The target is a DUF302 domain-containing protein from Vibrionaceae.

Target sequence: MTTKIKRFLIATAILMNTQATFSAEEKVEQLGLFTNVGSACPFTIDQVYNAVEGEFVRARVKPSDNLLFNLNISVSCIAITNQAGNKTGYAVSYDIRYGTKMEGETNVLIETPQYGSMLVGGDGAGSSLFFINAIKNSTSSALTDFLKMTME

Starting binder, our first baseline: DEYILYIKPFGEKKYWFLFIMAISRILKKEFGVESISVEKESEDIYLLRLRKKNGKIISLRVVSKGGPKAKNKKDLKRILKEKLGDILN

Co-folded model of the target and the binder:
């Protein structure tokens, strides 16, 4: 029931942060992140970006606008209709590739490795989560390979 | 100034670009390279244009056939220091 304990903990954290900063050139890996989501998809570009950015955070990879080395997520969708013409689901195609800036050029996608897939699901909220989770997991696989090649 | 690095990557061939990325990060972090541009010349060759902090530009062709095999990232750093240390210092 005293404020003295709180001040002690704050001082300790400051000293530890100073030592950590001095001893570590922080090994936060950076990677450009670019997303594109087709207008026909049952989810938004913001939903995809937030899921993908979450995987970057979990992997301790800083997303940026870096054109030298970047990861590109491209998603396109086609609605599936029944015989009555009602939407019953979606076919979702997504592509995940590394990219780089060529001298004097825009971003160029590298053919391999590639982490894309094609999915089919219903038109409900559970299906949108299914699609986004698949993209998220494939992003995690790409980041795992990136870290394996670039980590000490 | 144009140089060639012969080095076999660790990992599978499909990760060749990630290996080039690993080299590029080491060059920026430990060899005083300020900026890099990357160009694929062929299946086995990436051209790296390196700008040093003093403004000098060096062209480095990384060739995936011939040369020593890097076993891991630590071994890659050793090979790079051995092959490029004098050129990039």
């Amino acid at each position: 029931m005293t404020t003295k304990i709180k001040r002690f903990l704050i001082a300790t954290a400051i000293l530890m942060n100073t030592q950590a900063t001095f001893s570590a050139e922080e090994k936060v890996e950076q990677l450009g992140l670019f997303t594109n989501v087709g207008s026909a998809c049952p989810f938004t570009i913001d939903q995809v970006y937030n899921a993908v950015e979450g995987e970057f955070v979990r992997a301790r990879v800083k997303p940026s606008d870096n054109l030298l080395f970047n990861l590109n997520i491209s998603v396109s969708c086609i609605a599936i209709t029944n015989q009555a013409g009602n939407k019953t689901g979606y076919a979702v195609s997504y592509d995940i590739r590394y990219g780089t800036k060529m001298e004097g050029e825009t971003n160029v996608l590298i053919e391999t490795p590639q982490y894309g897939s094609m999915l089919v699901g219903g038109d409900g909220a559970g299906s949108s989560l299914f699609f986004i989770n698949a993209i998220k997991n494939s992003t995690s696989s790409a980041l795992t390979d990136f870290l394996k090649m670039t980590m000490e | 100034d144009e140089y060639i690095l012969y080095i076999k990557p660790f990992g599978e061939k499909k990760y060749w670009f990630l290996f080039i990325m690993a080299i590029s990060r080491i060059l920026k972090k430990e060899f005083g390279v300020e900026s890099i541009s990357v160009e694929k010349e062929s299946e086995d060759i990436y051209l790296l244009r390196l700008r040093k902090k003093n403004g000098k530009i060096i062209s480095l062709r990384v060739v995936s056939k011939g040369g020593p095999k890097a076993k891991n990232k630590k071994d890659l750093k050793r090979i790079l220091k051995e092959k490029l240390g004098d050129i990039l210092n």

Every structure and outcome that follows is a computer prediction, not a measurement.

Does F17H/R25S make the binder's predicted binding better? No, far worse. In the baseline's first helix, F17 nestles against the target's F69, Y98, T100 and I110, while R25 forms a salt bridge with target E29 and hydrogen-bonds to the Q30 backbone. Histidine is more polar than phenylalanine, and serine is short and uncharged, so either could explain why the mutant cannot be placed reliably.

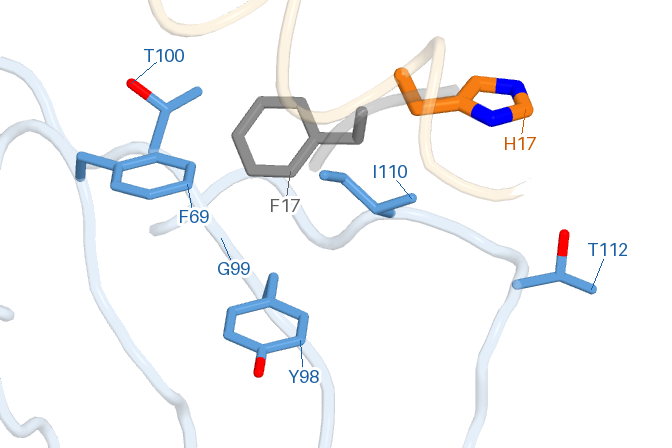
F17H near target F69, Y98, T100 and I110, with the old side chain gray, the new one orange and target residues blue. Here and below, any dashes link polar atoms that lie close in one sampled model; the text goes by what most predictions agree on, which may be fewer bonds.

Does L18R/R25Q/I36N reduce predicted binding? Yes, sharply, leaving no dependable pose. Binder L18 normally lies against target Y98, P113, D145 and M149, mostly nonpolar surroundings that may suit arginine poorly. Glutamine also gives up R25's salt bridge, while I36, on the binder's second strand, only grazes target L68. We cannot divide the blame.

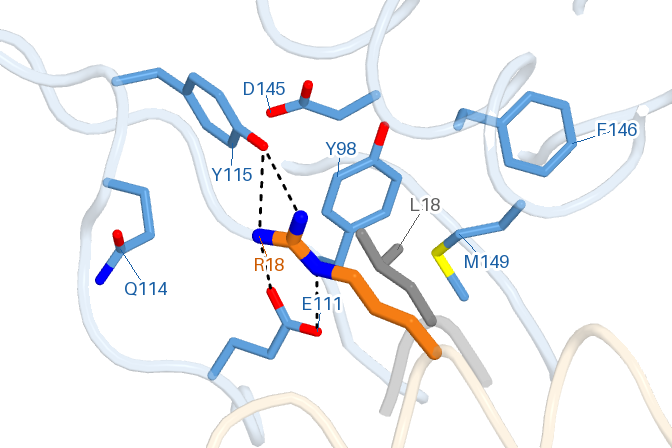
L18R near target Y98, D145, F146 and M149.

Is F17W/M21A predicted to gain affinity? No, it loses a great deal, and its placement becomes uncertain. These helix neighbors both touch target F69 and Y98, and binder M21 also reaches target F146. Tryptophan may crowd the patch, or alanine may leave a hollow in it.

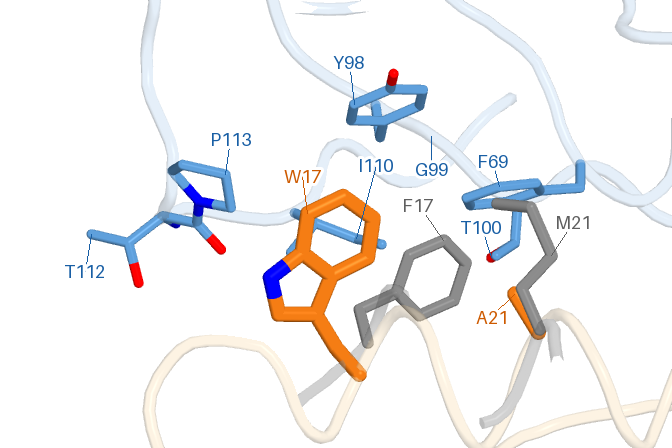
F17W/M21A near target F69, Y98, T100 and I110.

Suppose we introduce S37E. Is binding predicted to drop? No, it stays about level. Neither serine nor glutamate at this second-strand position makes a lasting contact with the target, which probably explains the indifference. We keep the baseline.

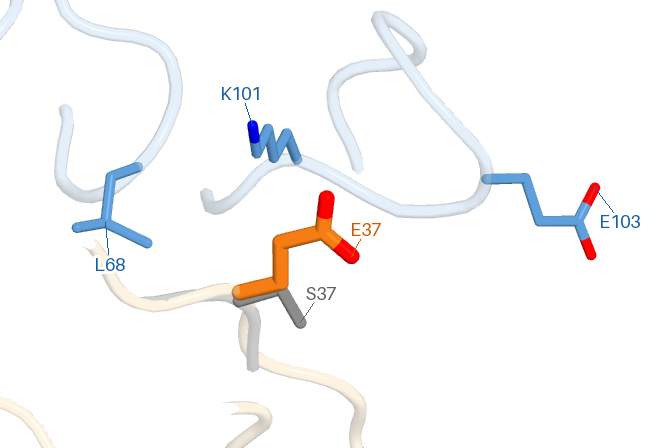
S37E near target L68, K101 and E103.

Is the predicted effect of K40G on affinity positive, negative or null? Strongly negative, with no trustworthy pose. Binder K40 only brushes target M102, so contacts do not explain this. Glycine is a poor strand former and may unsettle the binder's own fold.

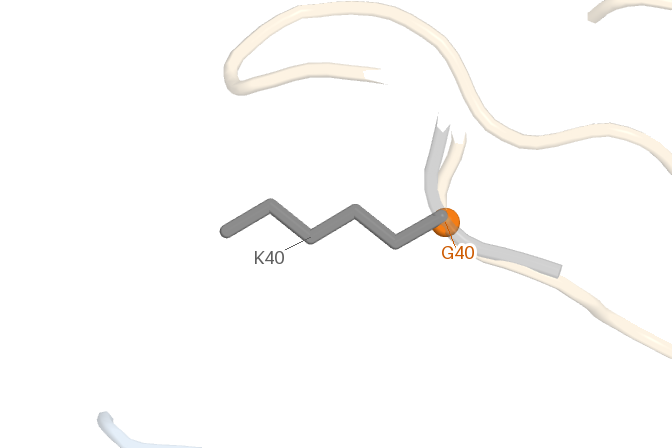
K40G, with the mutant laid onto the baseline's pose and no target residue close enough to draw.

Which word fits the predicted binding of F19V/E39V/K73H, stronger or weaker? Weaker, by a long way, and the pose is again unresolved. In the baseline, F19 rests on target M149 and E39 on target M102. K73, in the binder's second helix, hydrogen-bonds to the target's T150 backbone and lies along M151 and E152. The shorter replacements may all struggle to reach, but none is tested alone.

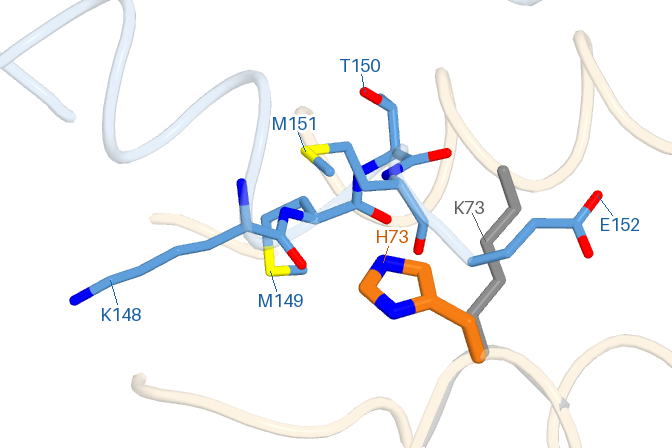
K73H, laid onto the baseline's pose, near target T150, M151 and E152.

Does F17Y improve predicted binding? No, it is far worse, with no convincing placement. The only addition is a hydroxyl on the ring that sits among target F69, Y98, T100 and I110. The likely reading is a snug site that wants phenylalanine's size and nonpolar character, which also fits the mutants carrying histidine or tryptophan here.

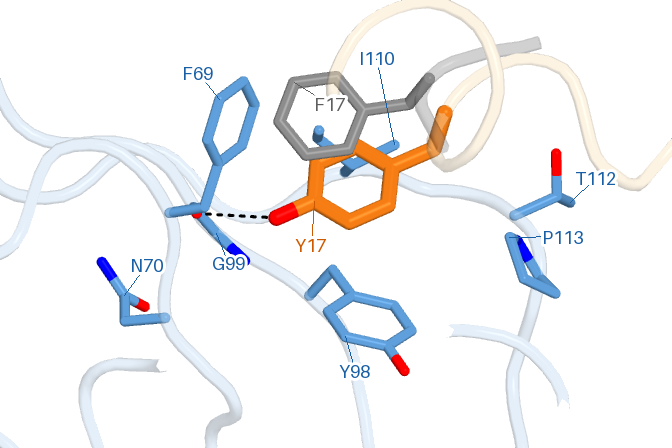
F17Y near target F69, Y98 and I110.

Does F19Y/V38Q lower predicted binding? Yes, steeply, and the binder finds no settled position. Binder F19 contacts target M149, and binder V38 contacts target F69 from the second strand. Each edit puts a polar group into a greasy contact, and either could be the trouble.

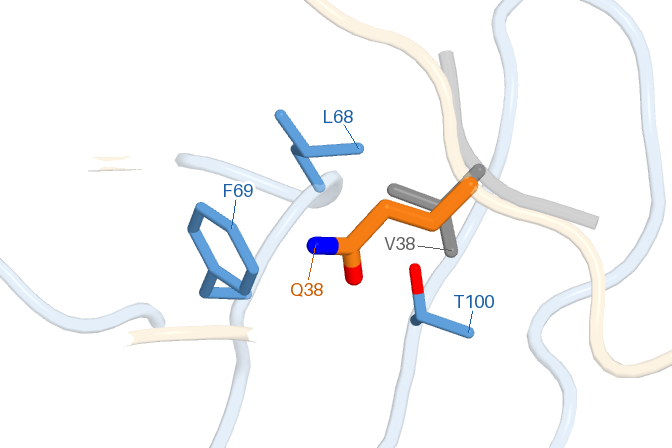
V38Q near target L68, F69 and T100.

Is F10Y expected to raise affinity? Yes, greatly. This binder loop residue keeps its ring against target M149 and now hydrogen-bonds to that residue's backbone, while binder Y15 also gains contact with M149. Here the added hydroxyl has a partner, which plausibly accounts for the gain. This mutant becomes the baseline.

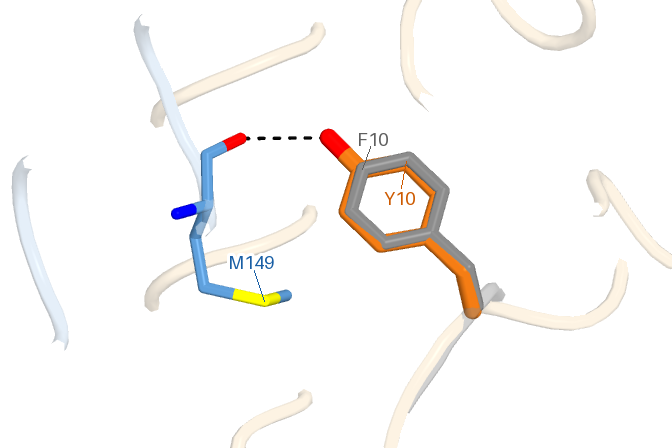
F10Y beside target M149.

Now introduce K14E/Y15F/L18A. Is binding predicted to fall? Yes, a long way, with no reliable pose. In the baseline's loop, K14 hydrogen-bonds to target T112 through the backbone, and Y15 to target D145. Phenylalanine cannot make the latter bond, glutamate reverses the charge at position 14, and alanine trims away most of the leucine touching target Y98, D145 and M149. Any of these may contribute.

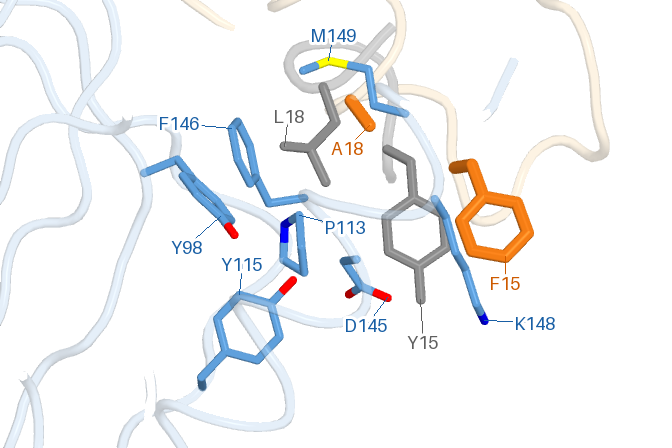
Y15F/L18A near target Y98, P113, D145 and M149.

Is the modelled effect of F17A/R25L positive, negative or null? Heavily negative. Binder A17 keeps target I110 but loses F69, Y98, G99 and T100. Binder L25 still touches target T150, but the E29 salt bridge and Q30 hydrogen bond are gone, and binder V38 slips off target L68. Both the lost ring and the lost charge probably matter.

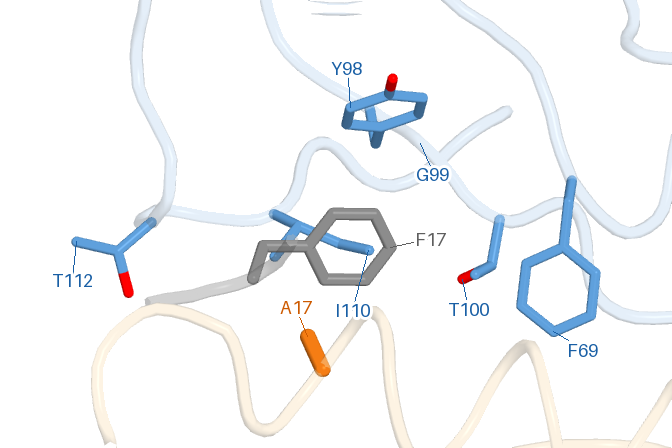
F17A near target F69, Y98, T100 and I110.

Is W16F/S37E/E39S predicted to bind more strongly or more weakly? More strongly. Binder position 37 goes from skimming target L68 to resting on target M102, while the shortened residue 39 nearly lets go of M102. Position 16, in the first helix, makes no consistent target contact either way. S37E alone was neutral on the starting binder, so we cannot credit any single edit. All three join the baseline.

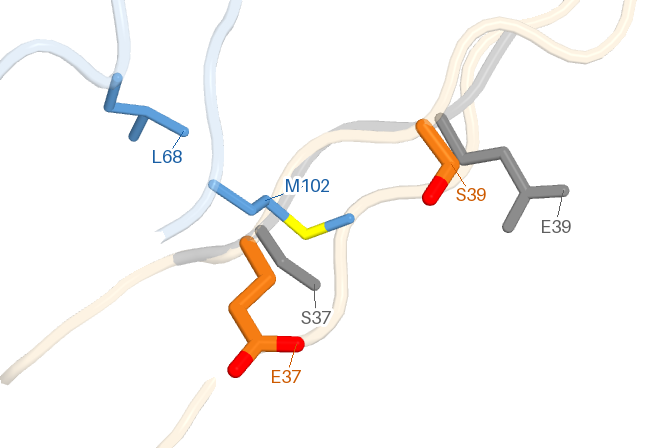
S37E/E39S near target L68 and M102.

Does I36K/R78K make predicted binding better? Yes, it goes up. Yet binder residue 36 only grazes target L68 before and after, and residue 78, in the second helix, has no stable contact. The contacts leave this gain unexplained. Both edits are carried forward.

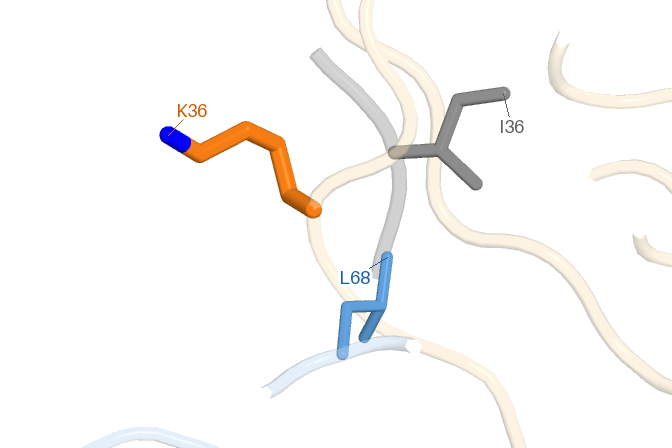
I36K beside target L68.

Does R25K reduce predicted binding? No, it roughly holds. Lysine keeps the salt bridge to target E29, gives up arginine's packing on target F146 and T150, and trades the Q30 backbone hydrogen bond for one to the T150 backbone. Since the mutants with serine, glutamine or leucine here all fared badly, a long, positive side chain may be what counts, although each had other edits too. The baseline keeps arginine.

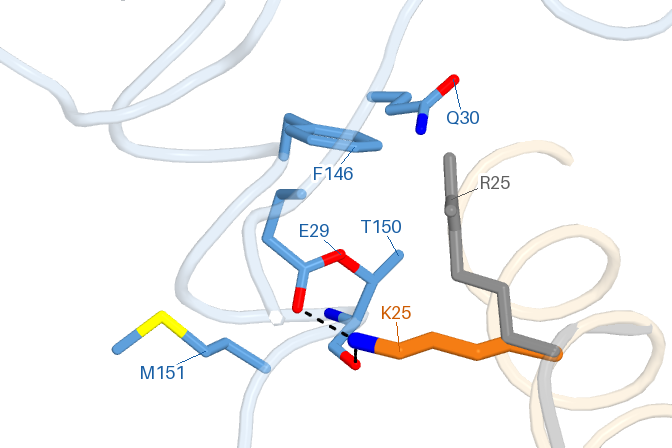
R25K near target E29, Q30, F146 and T150.

Is Y15N/K36I/D44N predicted to gain affinity? No, it loses heavily. Binder Y15 lay against target P113, D145 and M149 and hydrogen-bonded to D145, whereas asparagine only skims that surface. Binder V38 also loses target L68. The restored I36 remains marginal, and loop position 44 has no lasting contact either way. The missing tyrosine is the likeliest cause, though it is not isolated.

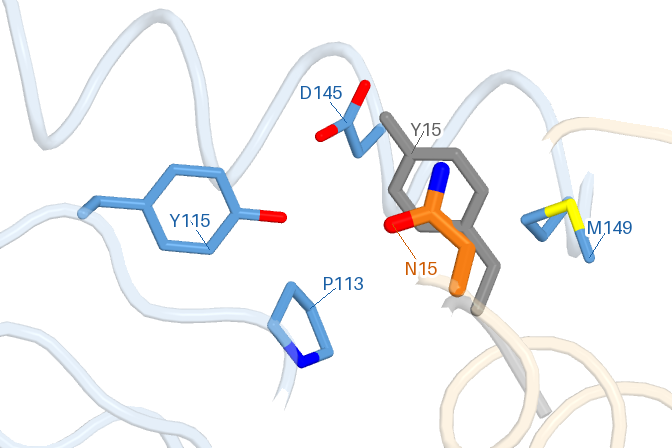
Y15N near target P113, Y115, D145 and M149.

The best design is therefore F10Y/W16F/I36K/S37E/E39S/R78K, confidently placed and predicted to bind far better than the start.

Final binder: DEYILYIKPYGEKKYFFLFIMAISRILKKEFGVESKEVSKESEDIYLLRLRKKNGKIISLRVVSKGGPKAKNKKDLKKILKEKLGDILN

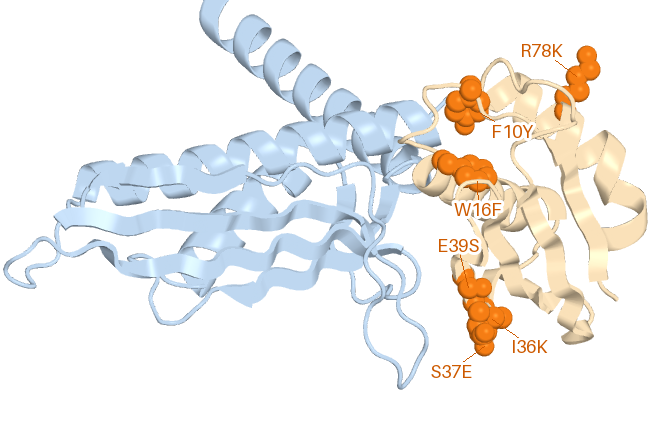
The final complex, with the target pale blue, the binder pale orange and side chains that differ from the start as orange spheres.

So what does this target want? The predictions favor a nonpolar helix face, with binder F17, L18 and M21 covering the target patch around F69, Y98 and F146, binder F19 on M149, and binder V38 on L68 and F69. Around that core they favor polar groups with partners: binder Y10 for the target's M149 backbone, Y15 for D145, arginine or lysine at 25 for E29, and K73 for the T150 backbone.

They disfavor tyrosine at binder position 17 and glycine at 40. Less certainly, because those edits came in groups, they argue against shrinking the core side chains or making them polar, replacing Y15, and removing the positive charge at 25.